The target was a DUF4253 domain-containing protein from Actinomycetes, possibly just one domain of it.

Target sequence: MGWQGPVNHHPPSPLSAMLRSWEDRFGVRVVRVGFDTLDVSVAAPPVTEEHALHVAAEHFAFCPDNVQQGPETLREYAKAIQGGNSWSFWWD

Starting minibinder: SKKKALKEHFEELRIVLDVLLPMFGGESNVDPKRMLELLKEARKNPEKAEELFKYLRENFSERAHKRIDHQYKEFRRIMALN

Folding the sequences together gives this model.
């Protein structure tokens, strides 16, 4: 499901609330929206292992397919996003 | 080792639940105090994690089930290690 629902018809979803939080905390900006994908740039990514693990849990809650169909654990997923300036999401 | 893997998994699970609760708790029947008690017991005795995962599946909304089921599947994989 893409980001095409009008916000003015519904309260913000948990997904949109997470994205707004990421914009505030990490300087996340949407770069590309596809039918079932989302790509964002990340100006100030998490740089410690502990912080990256917490953000990985947020990615998992936001888009569980990223973890289920990629790295098997949050710890491995966290390594992939630590210090990274680009996050990509795909919903099956 | 199996014990280390379980410890790490329950640490990851706690982090996941801290995200899921604010995200989906308003549409769920989860009592945070009860959830944390069950997690504490599962950390002490991993066989009690079955009770924890049953509680999570029954009391979080359907939108959280995919995330809970993933965590349960990982727990079961670790428990099956030699």
């Amino acid at each position: 499901m893409g980001w095409q629902g009008p916000v003015n018809h519904h309260p913000p979803s948990p997904l949109s609330a997470m994205l707004r939080s990421w914009e505030d905390r990490f300087g996340v900006r949407v770069v590309r929206v596809g039918f079932d994908t989302l790509d964002v740039s990340v100006a100030a990514p998490p740089v410690t292992e502990e912080h990256a693990l917490h953000v990985a849990a947020e990615h998992f809650a936001f888009c569980p397919d990223n973890v289920q169909q990629g790295p098997e654990t949050l710890r491995e997923y966290a390594k992939a996003i630590q210090g990274g300036n680009s996050w990509s999401f795909w919903w099956d | 080792s199996k014990k280390k893997a379980l410890k790490e998994h329950f640490e990851e699970l706690r982090i996941v639940l801290d995200v899921l609760l604010p995200m989906f708790g308003g549409e769920s029947n989860v009592d945070p105090k009860r959830m944390l008690e069950l997690l504490k017991e599962a950390r002490k005795n991993p066989e009690k994690a079955e009770e924890l995962f049953k509680y999570l599946r029954e009391n979080f909304s359907e939108r959280a089930h995919k995330r809970i089921d993933h965590q349960y599947k990982e727990f079961r994989r670790i428990m099956a290690l030699n």

Every structure and binding outcome here was computed, and none came from an experiment.

## Trial 1: F24A

Within the binder, F24A decreased the predicted affinity for the target. F24, on helix 1, had rested against target P14, whereas alanine made no steady contact. Binder M23 also lost P14, so the ring may have helped seat its neighbour. A new hydrogen bond from binder R67 to the backbone of target F60 did not compensate.

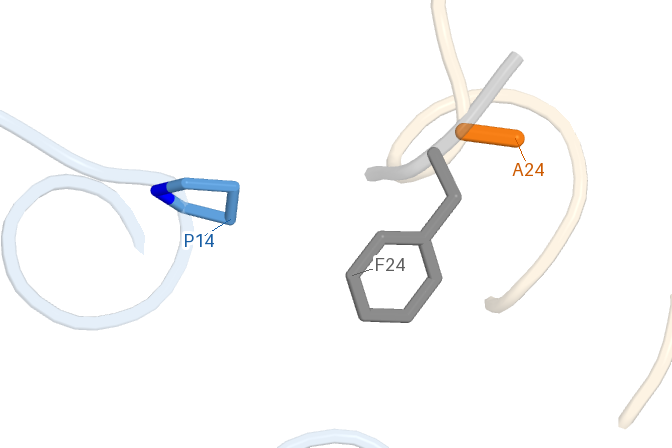
F24A near target P14, with the old side chain gray, the new one orange and target residues blue. These views use one predicted model apiece and draw its polar contacts as dashes; some don't hold up in repeat predictions, and the text doesn't count them.

## Trial 2: I15A/E74S

The model suggested that I15A/E74S greatly hindered recognition of the target. No reliable complex emerged. Binder I15, on helix 1, had packed against target L53, H54 and A57, while binder E74, on helix 4, had no steady contact. Losing hydrophobic bulk at 15 was the likelier cause, though the mutations were not separated.

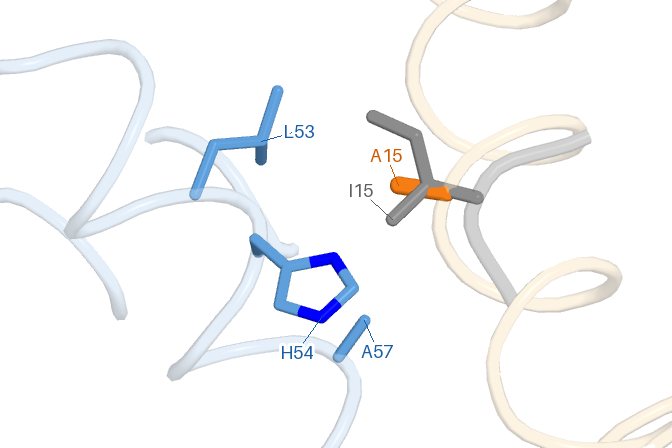
I15A beside target L53, H54 and A57.

## Trial 3: E11K

With mutant E11K, predicted target binding diminished. Binder E11, on helix 1, had formed a salt bridge with target R75, and lysine found no lasting partner. The charge reversal probably turned an attraction into a repulsion. Binder L20 and M23 also lost their contacts with target A61 and P14, respectively.

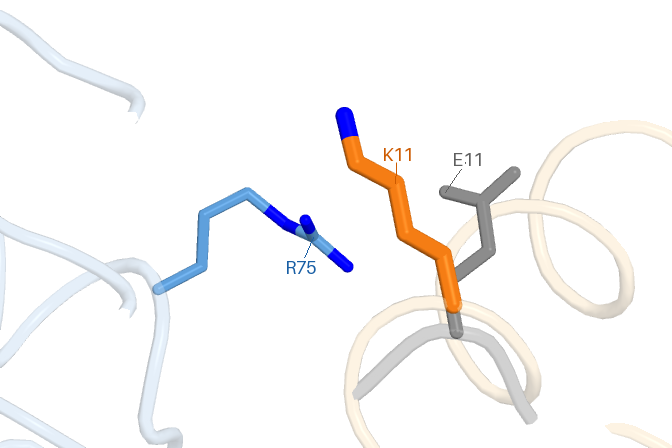
E11K near target R75.

## Trial 4: M23W/R67K

For M23W/R67K, the computed verdict was strongly detrimental. The binder could no longer be placed with confidence. Its M23 had lain against target P14, L15 and A61, and its R67, on helix 4, had covered target F60, A61 and P64 while hydrogen bonding to the A61 backbone. Tryptophan may have been too bulky, or lysine a poor substitute at that backbone site.

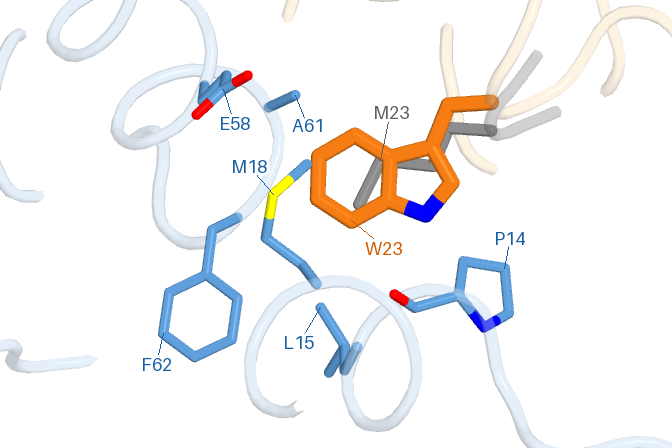
M23W among target P14, L15, M18, E58, A61 and F62.

## Trial 5: E8A/K66H

The predicted outcome for E8A/K66H, against the running best, was a large loss. The model settled on no convincing arrangement. Binder E8, on helix 1, had leaned on target R75. Binder K66, on helix 4, had touched target P64 and Q68 and formed a salt bridge with D65. Histidine, shorter and mostly uncharged, would struggle to keep that bridge, but E8A could also have contributed.

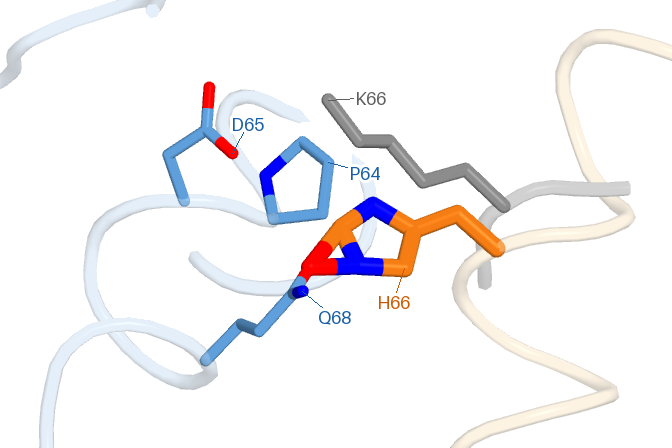
K66H near target P64, D65 and Q68.

## Trial 6: I15S/K66L

Upon I15S/K66L, the complex was predicted to form much less readily. Again there was no trustworthy structure to inspect. Serine put a small polar group where the binder had packed on target L53, H54 and A57, and leucine removed the charge paired with target D65. Either might have been enough.

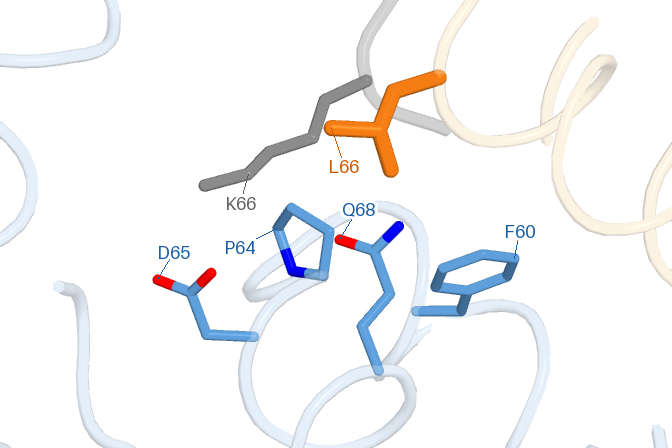
K66L near target F60, P64, D65 and Q68.

## Trial 7: I15W

Within the binder, I15W sharply decreased the expected affinity. This mutation alone left the binding geometry uncertain. Tryptophan is hydrophobic too, so the patch formed by target L53, H54 and A57 seemed to demand a particular size and shape, which a broad, rigid ring probably could not supply.

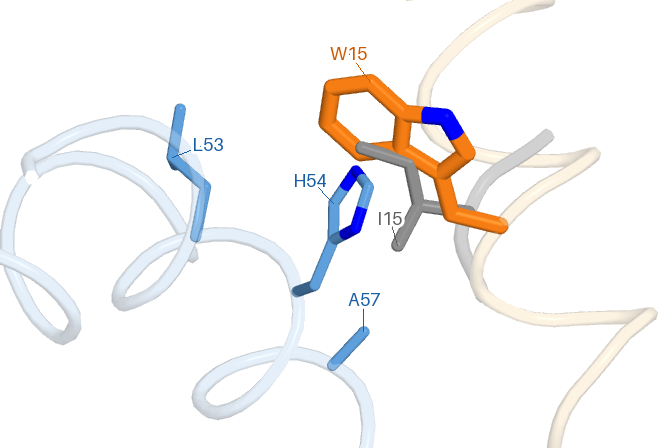
I15W beside target L53, H54 and A57.

## Trial 8: E12L/R67E

The model suggested that E12L/R67E left recognition about the same. Binder E12, on helix 1, had touched target L74 and formed a salt bridge with R75; leucine packed on L53 and L74 instead. Binder E67 kept target F60 and the hydrogen bond to the A61 backbone, but gave up packing on A61 and P64.

Binder E8 and E11 also lost target R75, and binder V16 lost target F60. New hydrophobic packing may have offset these losses. The starting design remained the running best.

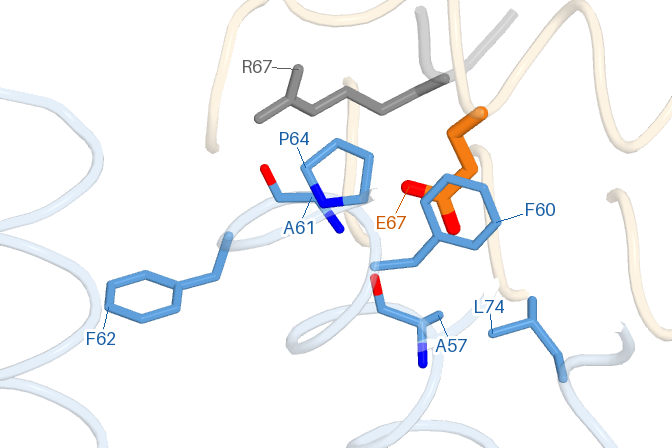
R67E among target A57, F60, A61, F62, P64 and L74.

## Trial 9: M23V

With mutant M23V, predicted binding was enhanced. Methionine had packed on target P14, L15 and A61, while valine only grazed H10, P14, M18 and A61. Binder R67 gained a hydrogen bond to the backbone of target F60. A smaller residue may have let the helices settle better, although the same bond had appeared with F24A and so could not explain the gain alone. M23V was carried forward.

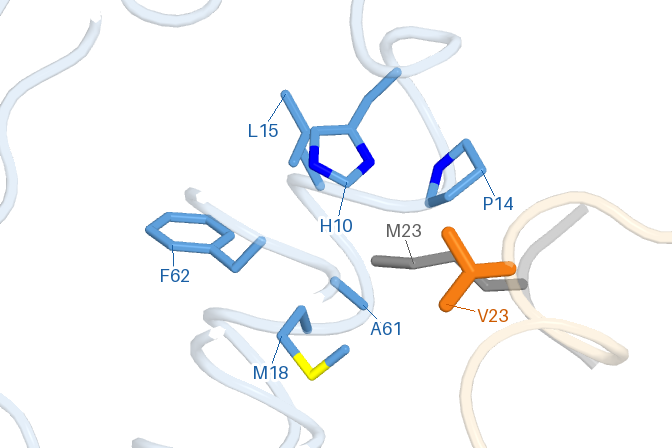
M23V among target H10, P14, L15, M18, A61 and F62.

## Trial 10: F24I/K66S

For F24I/K66S, the computed verdict was heavily detrimental. In the running best, binder F24 lay against target H9, H10 and P11, and isoleucine held none of them. Binder S66 made a backbone hydrogen bond to target Q68 but lost lysine's packing on H9 and P64 and its bridge to D65. Both losses plausibly mattered.

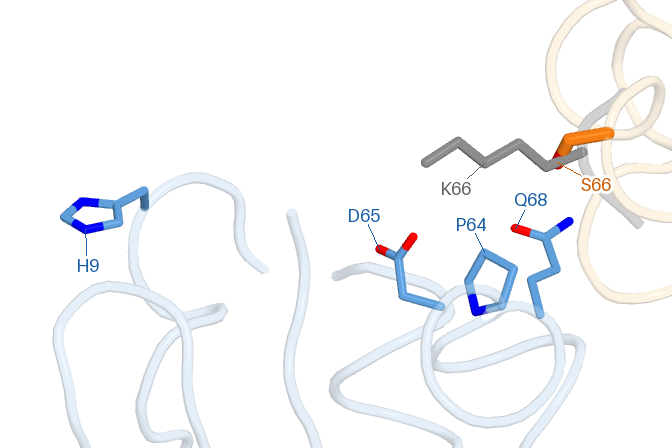
K66S near target H9, P64, D65 and Q68.

## Trial 11: V23I/R67Q

The predicted outcome for V23I/R67Q, relative to the running best, was a wash. Binder I23 traded valine's light touches for packing on target M18. Binder Q67 reproduced arginine's hydrogen bonds to the target F60 and A61 backbone and its packing on F60, A61 and P64, suggesting that this site did not need a positive charge. Neither mutation was kept from this trial.

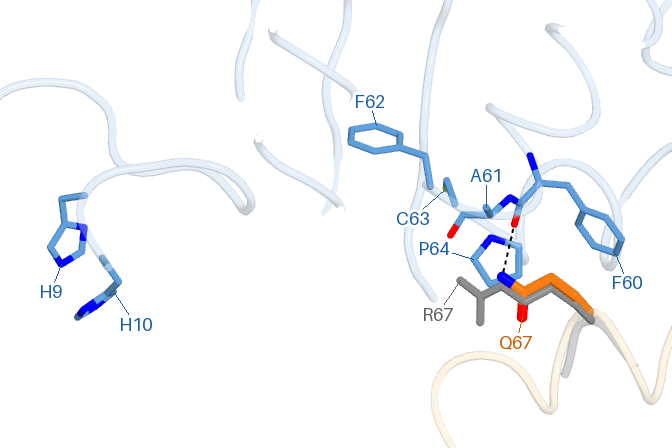
R67Q near target H9, H10 and the stretch from F60 to P64.

## Trial 12: E12D/R67Q

Upon E12D/R67Q, the modelled complex formed more readily. Binder D12 lost contact with target L74 but kept the packing and salt bridge with R75, and binder Q67 again matched arginine's contacts. The shorter acid may have held R75 with less flexibility to lose, but the contacts offered no clear explanation and neither mutation was tested alone. Both joined M23V in the running best.

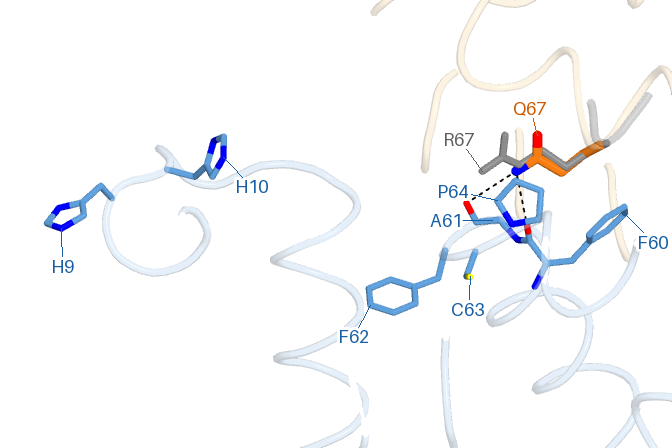
R67Q beside target F60 to P64, with H9 and H10 also drawn.

## Trial 13: V19T/H70F

Within the binder, V19T/H70F greatly decreased the predicted affinity. Binder T19, on helix 1, kept valine's contacts with target A57 and E58. Binder F70, on helix 4, kept histidine's with target F60 and Q68 and added V67. Only the contact between binder E8 and target R75 disappeared, which hardly explained so large a drop. Burying threonine's hydroxyl or losing histidine's polar ring might have been costly.

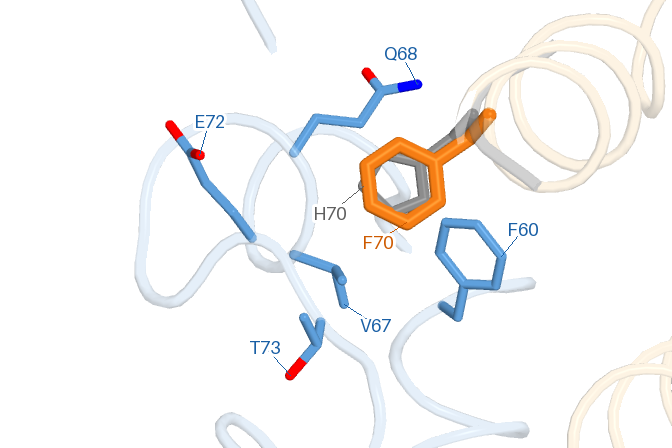
H70F among target F60, V67, Q68, E72 and T73.

## Trial 14: P22R/Q71M

The model suggested that P22R/Q71M enhanced recognition of the target. Binder P22 had made no steady contact, whereas arginine formed a salt bridge with target E58, despite lying near the positive target R25. Removing proline may also have steadied helix 1. On helix 4, binder M71 packed on target F60 as glutamine had, offering the ring a more hydrophobic partner. Either could have helped, and both were carried forward.

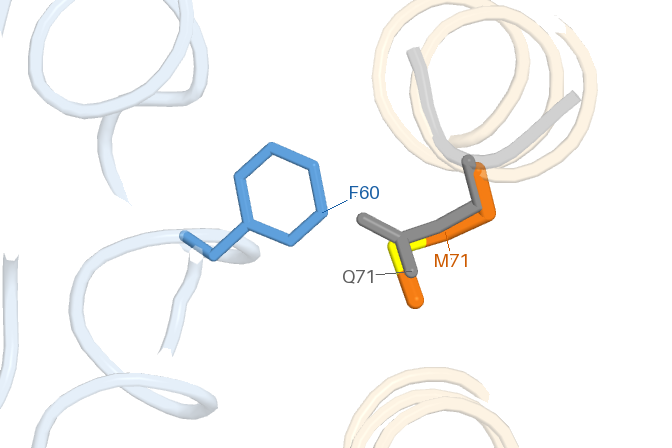
Q71M against target F60.

## Trial 15: F24Y/Q67G

With mutant F24Y/Q67G, computed binding diminished. Binder F24 by now only brushed target A61; tyrosine packed on it and hydrogen bonded to its backbone and to target H10. Binder G67, however, lost both hydrogen bonds to the target backbone and kept just a faint touch on P64. Binder R63 picked up target P11, while binder K66 lost a backbone hydrogen bond to target Q68. Removing the side chain at 67, with glycine's cost to a helix, probably outweighed the additions.

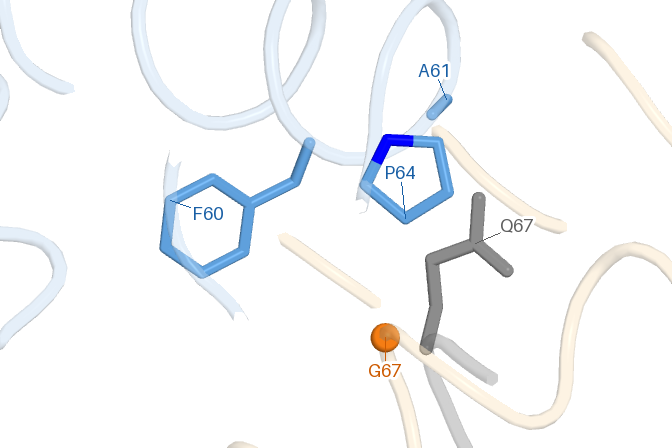
Q67G near target F60, A61 and P64.

## Trial 16: E11A/L20V

For E11A/L20V, the computed verdict was detrimental. Alanine removed binder E11's salt bridge to target R75, which binder E8 also stopped touching. Binder L20, on helix 1, had packed on target A61, and the shorter valine scarcely reached it. The result agreed with E11K, though L20V may have shared the blame.

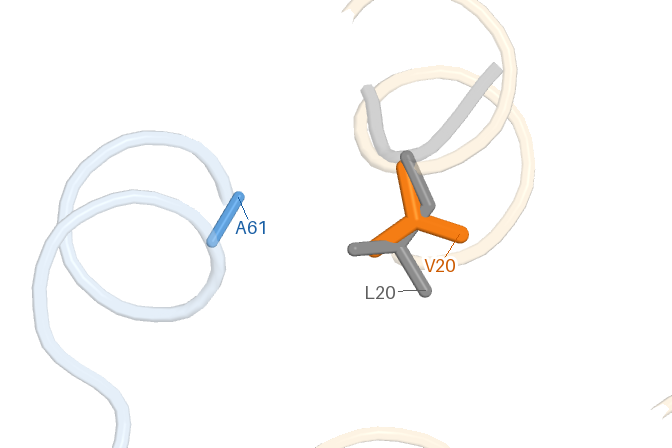
L20V near target A61.

## Trial 17: I15M/E74K

The predicted outcome for I15M/E74K, compared with the running best, was a loss. Binder M15 kept target L53 and H54 and added A57, while binder position 74 only skimmed target T73 with either residue. Binder E8 and D12 both lost their packing on target R75. Methionine may have shifted helix 1, or the added positive charge may have been unfavourable near R75.

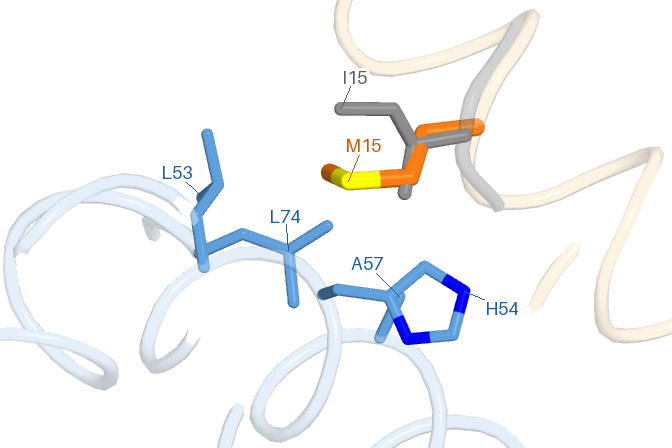
I15M among target L53, H54, A57 and L74.

## What the target wants

The overall best design carried E12D/P22R/M23V/R67Q/Q71M. It was predicted to bind far better than the start, with a confidently modelled interface.

Final sequence: SKKKALKEHFEDLRIVLDVLLRVFGGESNVDPKRMLELLKEARKNPEKAEELFKYLRENFSERAHKQIDHMYKEFRRIMALN

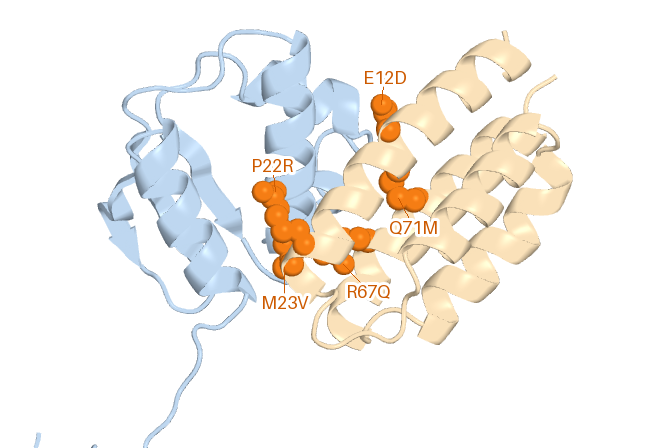
The whole final complex, with the target pale blue, the binder pale orange and side chains that differ from the start as orange spheres.

On binder helix 1, the predictions favored acids at 11 and 12 for target R75, with E8 alongside. The hydrophobic face ran through binder I15 on target L53 and H54, V16 on F60, V19 on A57 and E58, and L20 on A61. Beyond it, the preferred binder had arginine at 22 to reach target E58, a compact valine at 23, and phenylalanine retained at 24.

On binder helix 4, they favored lysine at 66 for target D65 and a side chain at 67, such as glutamine, able to hydrogen bond to the target F60 and A61 backbone. Binder H70 and M71 completed the packing around target F60, with H70 also hydrogen bonding to the backbone of target E72.

The clearest things to avoid in the binder were tryptophan at 15, lysine at 11 and alanine at 24, each unfavourable alone. Paired mutations argued more tentatively against shrinking 15 or 20, replacing K66, tryptophan at 23, glycine at 67, and V19T/H70F. Extra contacts did not by themselves mean better predicted binding.